Shaping a minibinder against a DUF2513 domain-containing protein

The binder covers a patch of a DUF2513 domain-containing protein from Bacteroidota where helices and loops meet, mixing nonpolar side chains with polar and acidic ones. It is an 87-residue minibinder that lays two helices against this surface. Every structure and outcome described here is computed, and none comes from a binding experiment.

Target sequence: MERKKITLIELPELEAEILQLCIFPEAFESIVDEVLTEKKESVIADAVKNLLHYKLLIAANHQNSMSWIYDSDKMRESSFKATADGVEWMEANGQV

Starting binder sequence: SLQAIRNLEKFIRRQERYKAAKKRKLRLYKKYLKMARAMRAAAPSEEIEKLVRELEEEIEFLKEKIEGYKDFIAKLKARLAAMRAAA

This is the structural model for those sequences.
């Protein structure tokens, strides 16, 4: 059993919500509009960056995801989708 | 097993809310499209033609996503019913 570390990550409520919202690809602007636990775009962007870092989320249209973490203009032009690891995290942590 | 049922119920309710948000956006964009088509008829331009095309594309994207949510939720509800019957 080598698949264990990613599902043990403790995620804040906001990050867990963003994963659930992104089961289908979602544009960043839609995430901001539809998330219930936070209203500040900058806080939502930071949550998306954390999810990208853990590889629980991926940008749907990008060529290099690491460069996107630090450029808010590119984030607003991107869509995001939960990865297989993101779905597995939700299943293991009672979110699905 | 009762916790799994409760978790699935919460997940379904959240998916329903996301689908509802898409439906509200779809209604709004359909209203904008009607207005844009009227503007195009009154004063054709490349600018208004681009706006009409973009709205049409966004509307189709929303319809596809709403259908995806509908199908997904139906499968989740079937799973929930099976879990309840087994409990």
């Amino acid at each position: 059993m080598e698949r264990k570390k990613i599902t043990l990550i403790e995620l804040p409520e906001l990050e867990a919500e963003i994963l659930q919202l992104c089961i289908f690809p979602e544009a960043f602007e839609s995430i901001v509009d539809e998330v219930l636990t936070e209203k500040k775009e900058s806080v939502i962007a930071d949550a998306v960056k954390n999810l990208l870092h853990y590889k629980l989320l991926i940008a749907a249209n990008h060529q290099n995801s690491m460069s996107w973490i630090y450029d808010s203009d590119k984030m607003r032009e991107s869509s995001f989708k939960a990865t297989a690891d993101g779905v597995e995290w939700m299943e293991a942590n009672g979110q699905v | 097993s009762l916790q799994a049922i409760r978790n699935l119920e919460k997940f379904i309710r959240r998916q329903e809310r996301y689908k509802a948000a898409k439906k509200r956006k779809l209604r709004l964009y359909k209203k904008y499209l009607k207005m844009a088509r009227a503007m195009r008829a009154a004063a054709p331009s490349e600018e208004i033609e681009k706006l009409v095309r973009e709205l049409e594309e966004e509307i189709e994207f929303l319809k596809e996503k709403i259908e995806g949510y509908k199908d997904f939720i139906a499968k989740l509800k079937a799973r929930l019913a099976a879990m309840r019957a087994a409990a």

On the binder's first helix, N7, F11, R14 and Y18 meet target Q20, L21, I23, G94 and V96, while binder A21 and K22 lie by the target's acidic E26 and E34. On the second helix, K65, Y69 and F72 follow the target loop from I23 to E26. Each round alters the best design so far and is ranked against it.

Round 1 tries F11H/K65M. Binder F11 rests against target Q20, I23 and V96, while binder K65 hydrogen-bonds to the backbone of target P25 and forms a salt bridge with E26. The result is a predicted loss, and the starting design stays. The variant cannot be placed reliably on the target. A more polar ring at 11 or the missing charge and hydrogen-bond donor at 65 could be responsible.

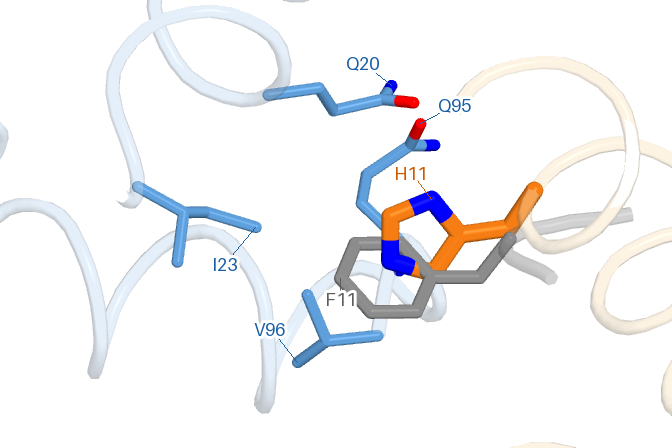
F11H beside target Q20, I23, Q95 and V96, with the old side chain in gray, the new one in orange and target residues in blue. These views use one predicted model apiece and draw its polar contacts as dashes; the discussion ignores those that don't recur across predictions.

Round 2 combines E54A/K65R. Binder E54 has no lasting contact with the target, and K65 holds target P25 and E26. A large predicted gain follows, and both changes are carried forward. R65 keeps the backbone bond to P25 and lies against target F24, though it lacks the salt bridge. Target E34 trades its salt bridge with binder K22 for one with binder R17, which also bonds to its backbone. Arginine's broad, flat end may cover the loop better, but A54, while making no steady contact, could help by favoring a helix. The credit cannot be divided from this pair alone.

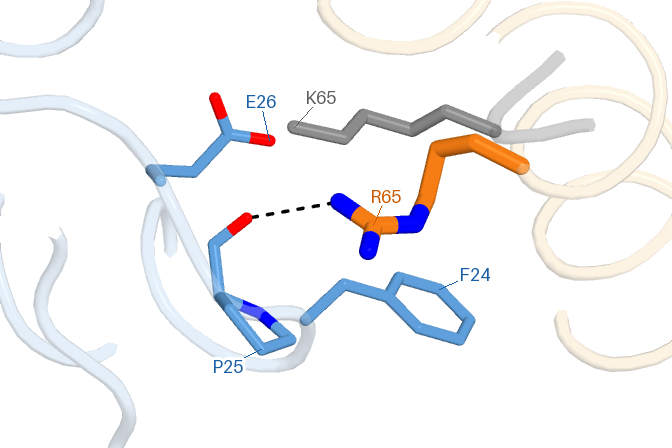
K65R with target F24, P25 and E26.

In round 3, R65K/Y69K replaces that arginine along with binder Y69, which touches target F24 and hydrogen-bonds to E26. The prediction is essentially unchanged, and the pair is not kept. K65 retains the bond to P25, while K69 only grazes target L21 and E26. Binder R17 lets go of target E34, but binder A21 and K22 settle against it, and binder Y18 bonds to target E17. These new contacts may offset the lost ones.

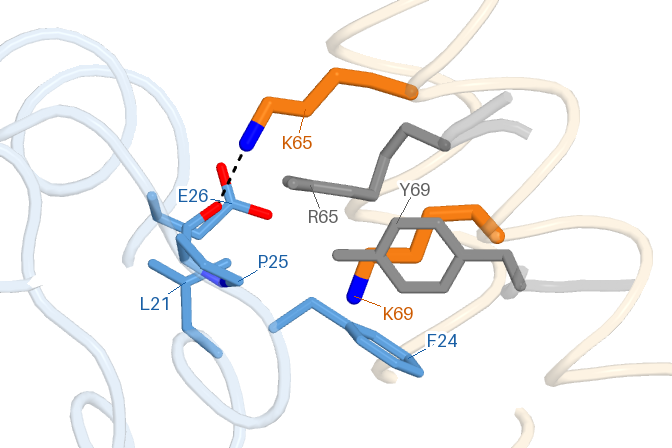
R65K/Y69K with target L21, F24, P25 and E26.

Round 4 applies R65A/Y69V to the same two residues, which together contact target F24, P25 and E26. This time there is a large predicted loss, with no dependable model of the complex. Short nonpolar side chains can make neither hydrogen bond, and probably leave much of F24 uncovered.

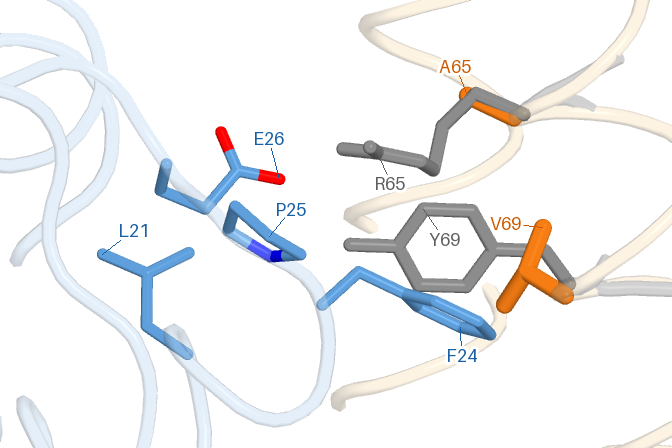
R65A/Y69V, overlaid on the earlier design's pose, with target L21, F24, P25 and E26.

Round 5 makes the single change F72Y, at a ring that sits against target I23 and F24. It brings a predicted gain and becomes part of the best design so far. Y72 touches the same two residues. Its hydroxyl may suit a partly exposed site, but no new bond to the target appears, so the contacts do not explain the gain.

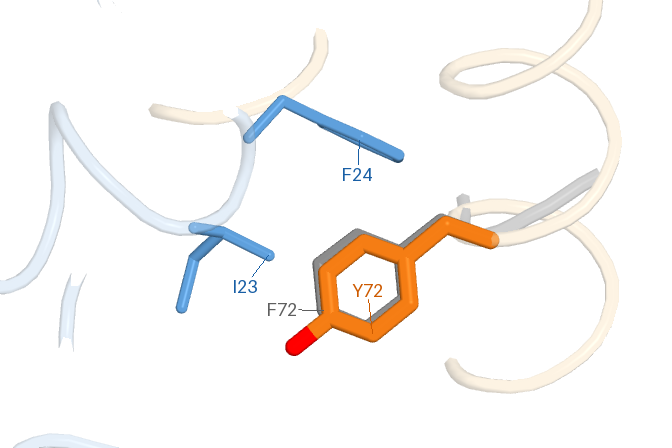
F72Y with target I23 and F24.

Round 6 repeats R65K/Y69K with Y72 in place, again replacing side chains that meet target F24, P25 and E26. The pair now gives a predicted loss. The lysines behave much as in round 3, but the binder shifts on the target. Binder R17 leaves target E34, while binder Y18, K22 and K25 pick up target E17, E34 and E29, respectively. These polar contacts apparently fail to repay the lost packing on F24 in this background.

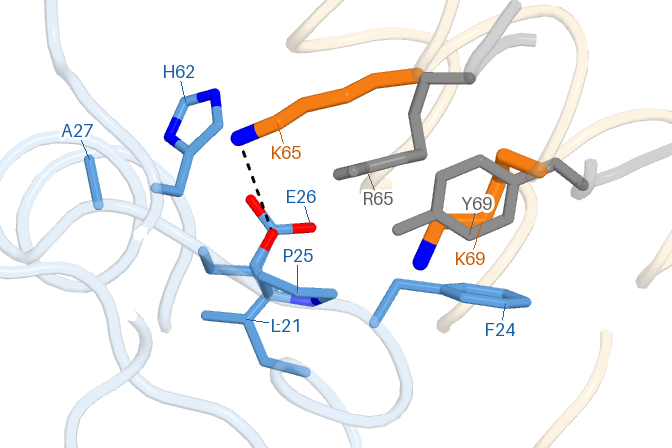
R65K/Y69K with target L21, F24, P25, E26, A27 and H62.

Round 7 tests L8I/Y72D. Binder L8 just brushes target V96, whereas Y72 covers target I23 and F24. The predicted loss is large, and the binder's placement becomes uncertain. Aspartate is the likelier cause, since it puts a short, charged group beside nonpolar residues, although isoleucine is also less favorable in a helix than leucine.

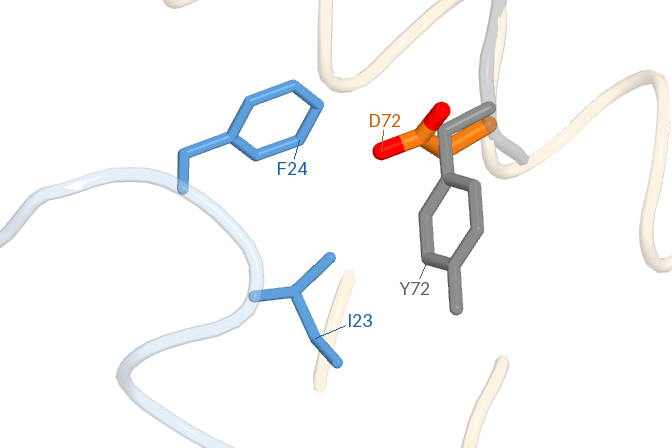
Y72D, overlaid on the earlier design's pose, with target I23 and F24.

Round 8 takes R65K alone, replacing the arginine that lies on target F24 and bonds to P25. The outcome is a predicted loss. K65 keeps the backbone bond and regains the salt bridge to target E26, but no longer packs against F24. Here, covering the ring seems to be worth more than pairing the charges.

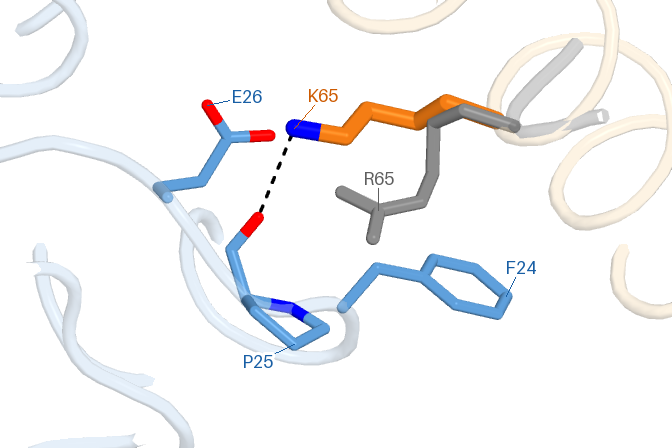
R65K with target F24, P25 and E26.

Round 9 introduces K22D, at a binder lysine that forms a salt bridge with target E26. It produces a large predicted loss, and no trustworthy bound arrangement emerges. Turning attraction into repulsion is a plausible cause, at least with the neighboring side chains as they stand.

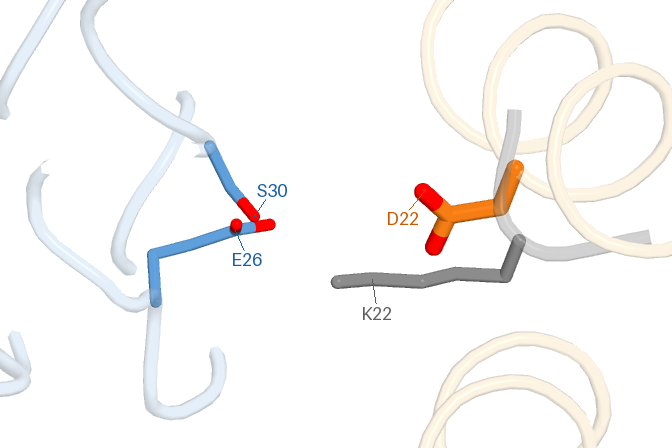
K22D with target E26 and S30.

Round 10 isolates Y69K, at the tyrosine that meets target F24 and hydrogen-bonds to E26. This registers as a predicted loss. K69 still touches F24 and forms a salt bridge with E26. Binder Y18 gains a bond to target E17, and binder K22 replaces R17 at target E34. A flexible lysine may be a poorer partner for F24 than an aromatic ring, even when it reaches the same residues.

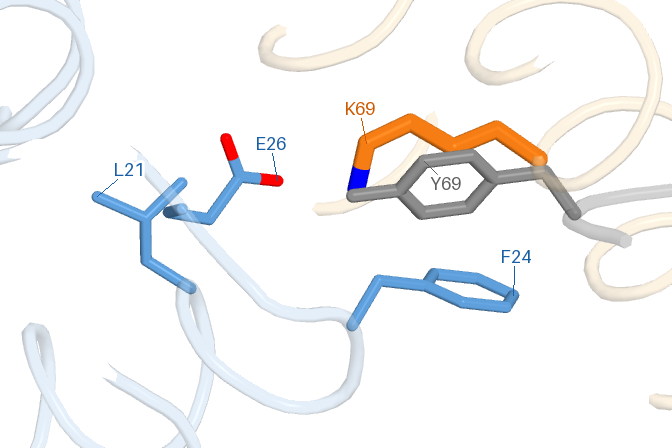
Y69K with target L21, F24 and E26.

In round 11, G68V alters a binder glycine that makes only glancing contact with target F24. A predicted loss results, even though V68 now packs against the ring. Valine branches close to the backbone and may strain the helix or crowd its neighbors, so added contact need not mean a better fit.

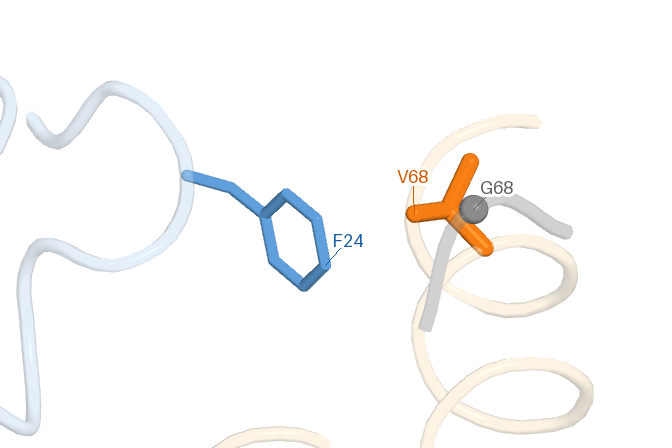
G68V with target F24.

Round 12 makes E57N, at a second-helix residue with no persistent target contact. The prediction stays level, and E57 is retained. N57 does not engage the target either, which probably explains the indifference.

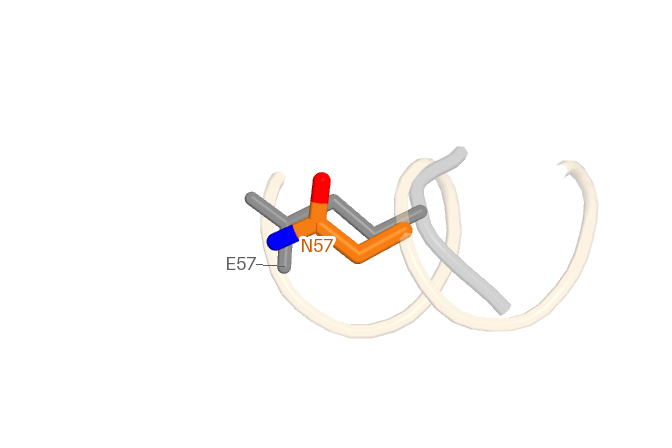
E57N, with no target residue near enough to be drawn.

Round 13 turns to R14K. Binder R14 both hydrogen-bonds to target Q20 and lies against it. There is no appreciable predicted gain or loss, so R14 stays. K14 keeps the hydrogen bond without the packing, suggesting that the bond is the more useful part.

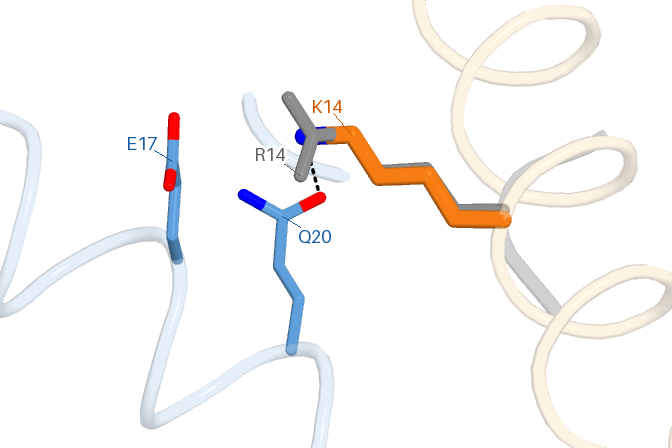
R14K with target E17 and Q20.

Round 14 tries Y72L, at the ring spanning target I23 and F24. The design suffers a large predicted loss. L72 reaches F24 but no longer I23. Nonpolar character alone appears insufficient: phenylalanine and tyrosine are both broad enough to cover the two residues together.

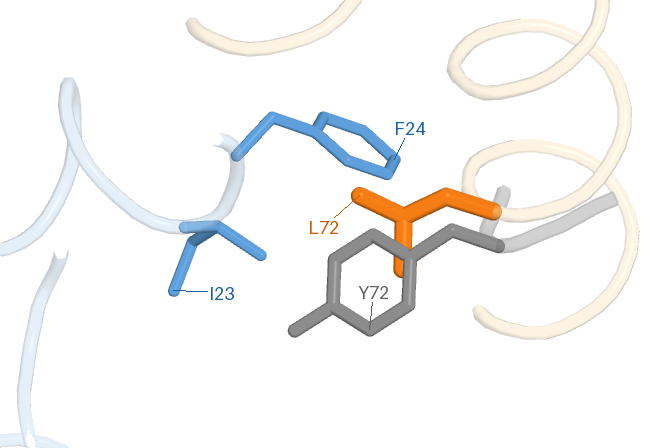
Y72L with target I23 and F24.

Round 15 joins K22D/R65K. Binder K22 pairs with target E26, and binder R65 contacts target F24 and the P25 backbone. Together the changes give a predicted gain and are carried forward, although each was a loss alone in the same background. D22 sits near the like-charged E26, but K65 now combines packing on F24, the P25 bond and the E26 salt bridge. Binder K25 gains a hydrogen bond to target S30, and binder E58 and F61 engage target H62. Possibly K65 takes over as the partner of E26, making the aspartate tolerable while contacts form farther along the helices. The effects of single changes do not simply add.

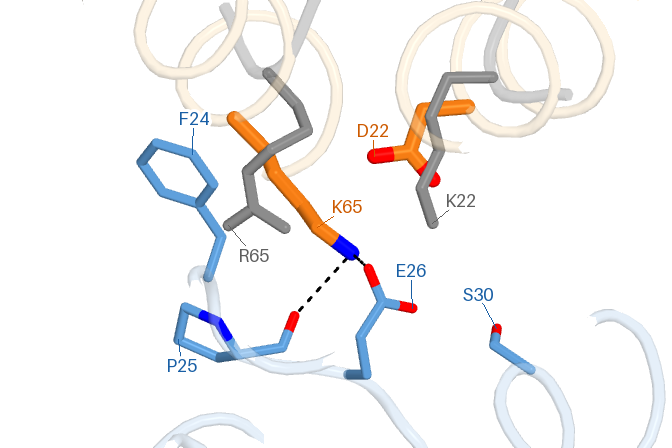
K22D/R65K with target F24, P25, E26 and S30.

Round 16 tests F11S/A21R. Binder F11 now nestles among target Q20, I23, Q95 and V96, and binder A21 touches target E34. The pair yields a predicted loss. R21 forms salt bridges with target E26 and E34, but S11 scarcely reaches Q95 and V96. Elsewhere on the binder, Y18 and F61 gain contacts while R17 and K25 lose theirs. Removing the ring probably outweighs the new charge pairs, though R21 may itself disturb its neighbors.

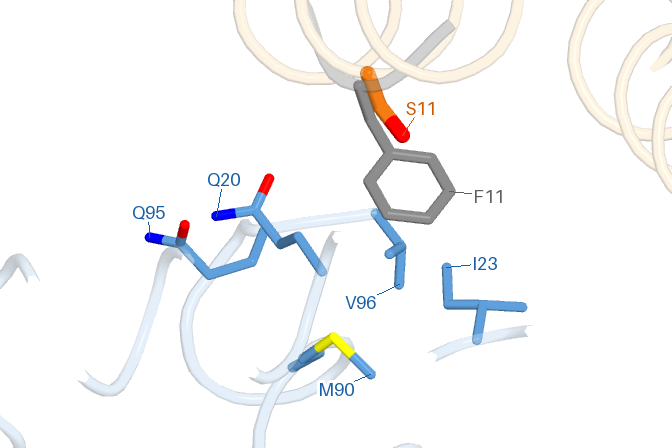
F11S with target Q20, I23, M90, Q95 and V96.

Round 17 pairs R14E/L51F. Binder R14 bonds to and leans on target Q20, and binder L51 rests on target W68. A large predicted loss follows, leaving no reliable picture of the complex. Glutamate removes a hydrogen-bond donor and brings negative charge near target E17, while phenylalanine may be too bulky beside W68. Either or both could be at fault.

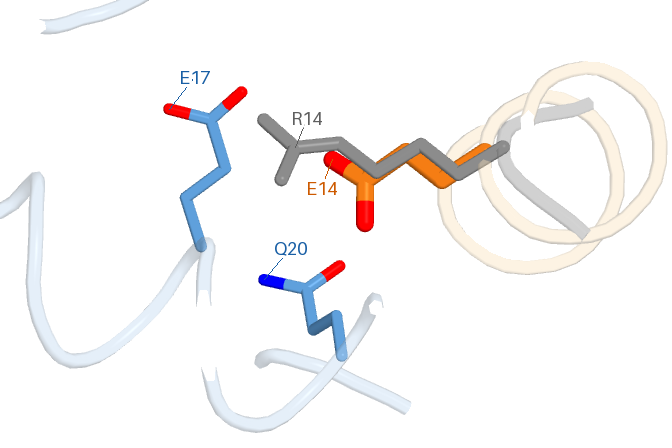
R14E, overlaid on the earlier design's pose, with target E17 and Q20.

The best design overall is that of round 15, a large predicted gain over the start, and its interface is modelled with confidence. It carries K22D/E54A/F72Y, with position 65 back at lysine.

Final binder sequence: SLQAIRNLEKFIRRQERYKAADKRKLRLYKKYLKMARAMRAAAPSEEIEKLVRALEEEIEFLKEKIEGYKDYIAKLKARLAAMRAAA

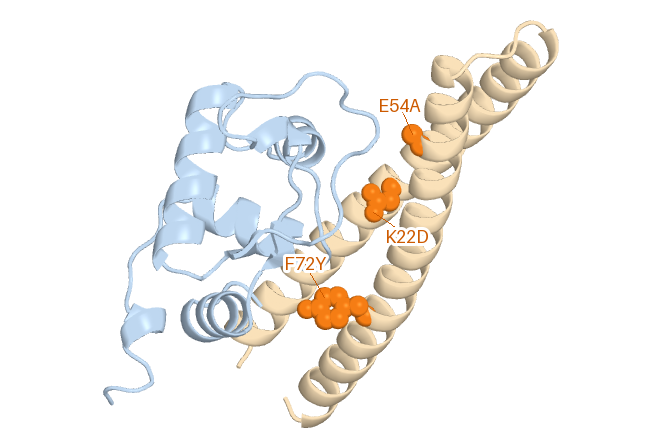
The whole final complex, with the target in pale blue, the binder in pale orange and side chains that differ from the start as orange spheres.

The predictions favor a binder that covers target I23 and F24 while satisfying the polar groups beside them. That means an aromatic ring at binder position 72, preferably tyrosine, a tyrosine at 69, and a long, positive side chain at 65 that bonds to the target P25 backbone and also lies on F24. Positions 22 and 65 are best chosen together: K22 goes with R65, and D22 with K65 ranks higher still. On the first helix, arginine or lysine at 14 serves target Q20, and phenylalanine appears preferable at 11, although it is only ever replaced alongside another change.

The predictions disfavor leucine at 72, valine in place of glycine at 68, short side chains at both 65 and 69, and D22 alongside R65. Paired changes also warn, less directly, against acidic residues at 14 or 72 and polar ones at 11. On this surface, a new salt bridge is not expected to make up for lost packing against target I23 and F24.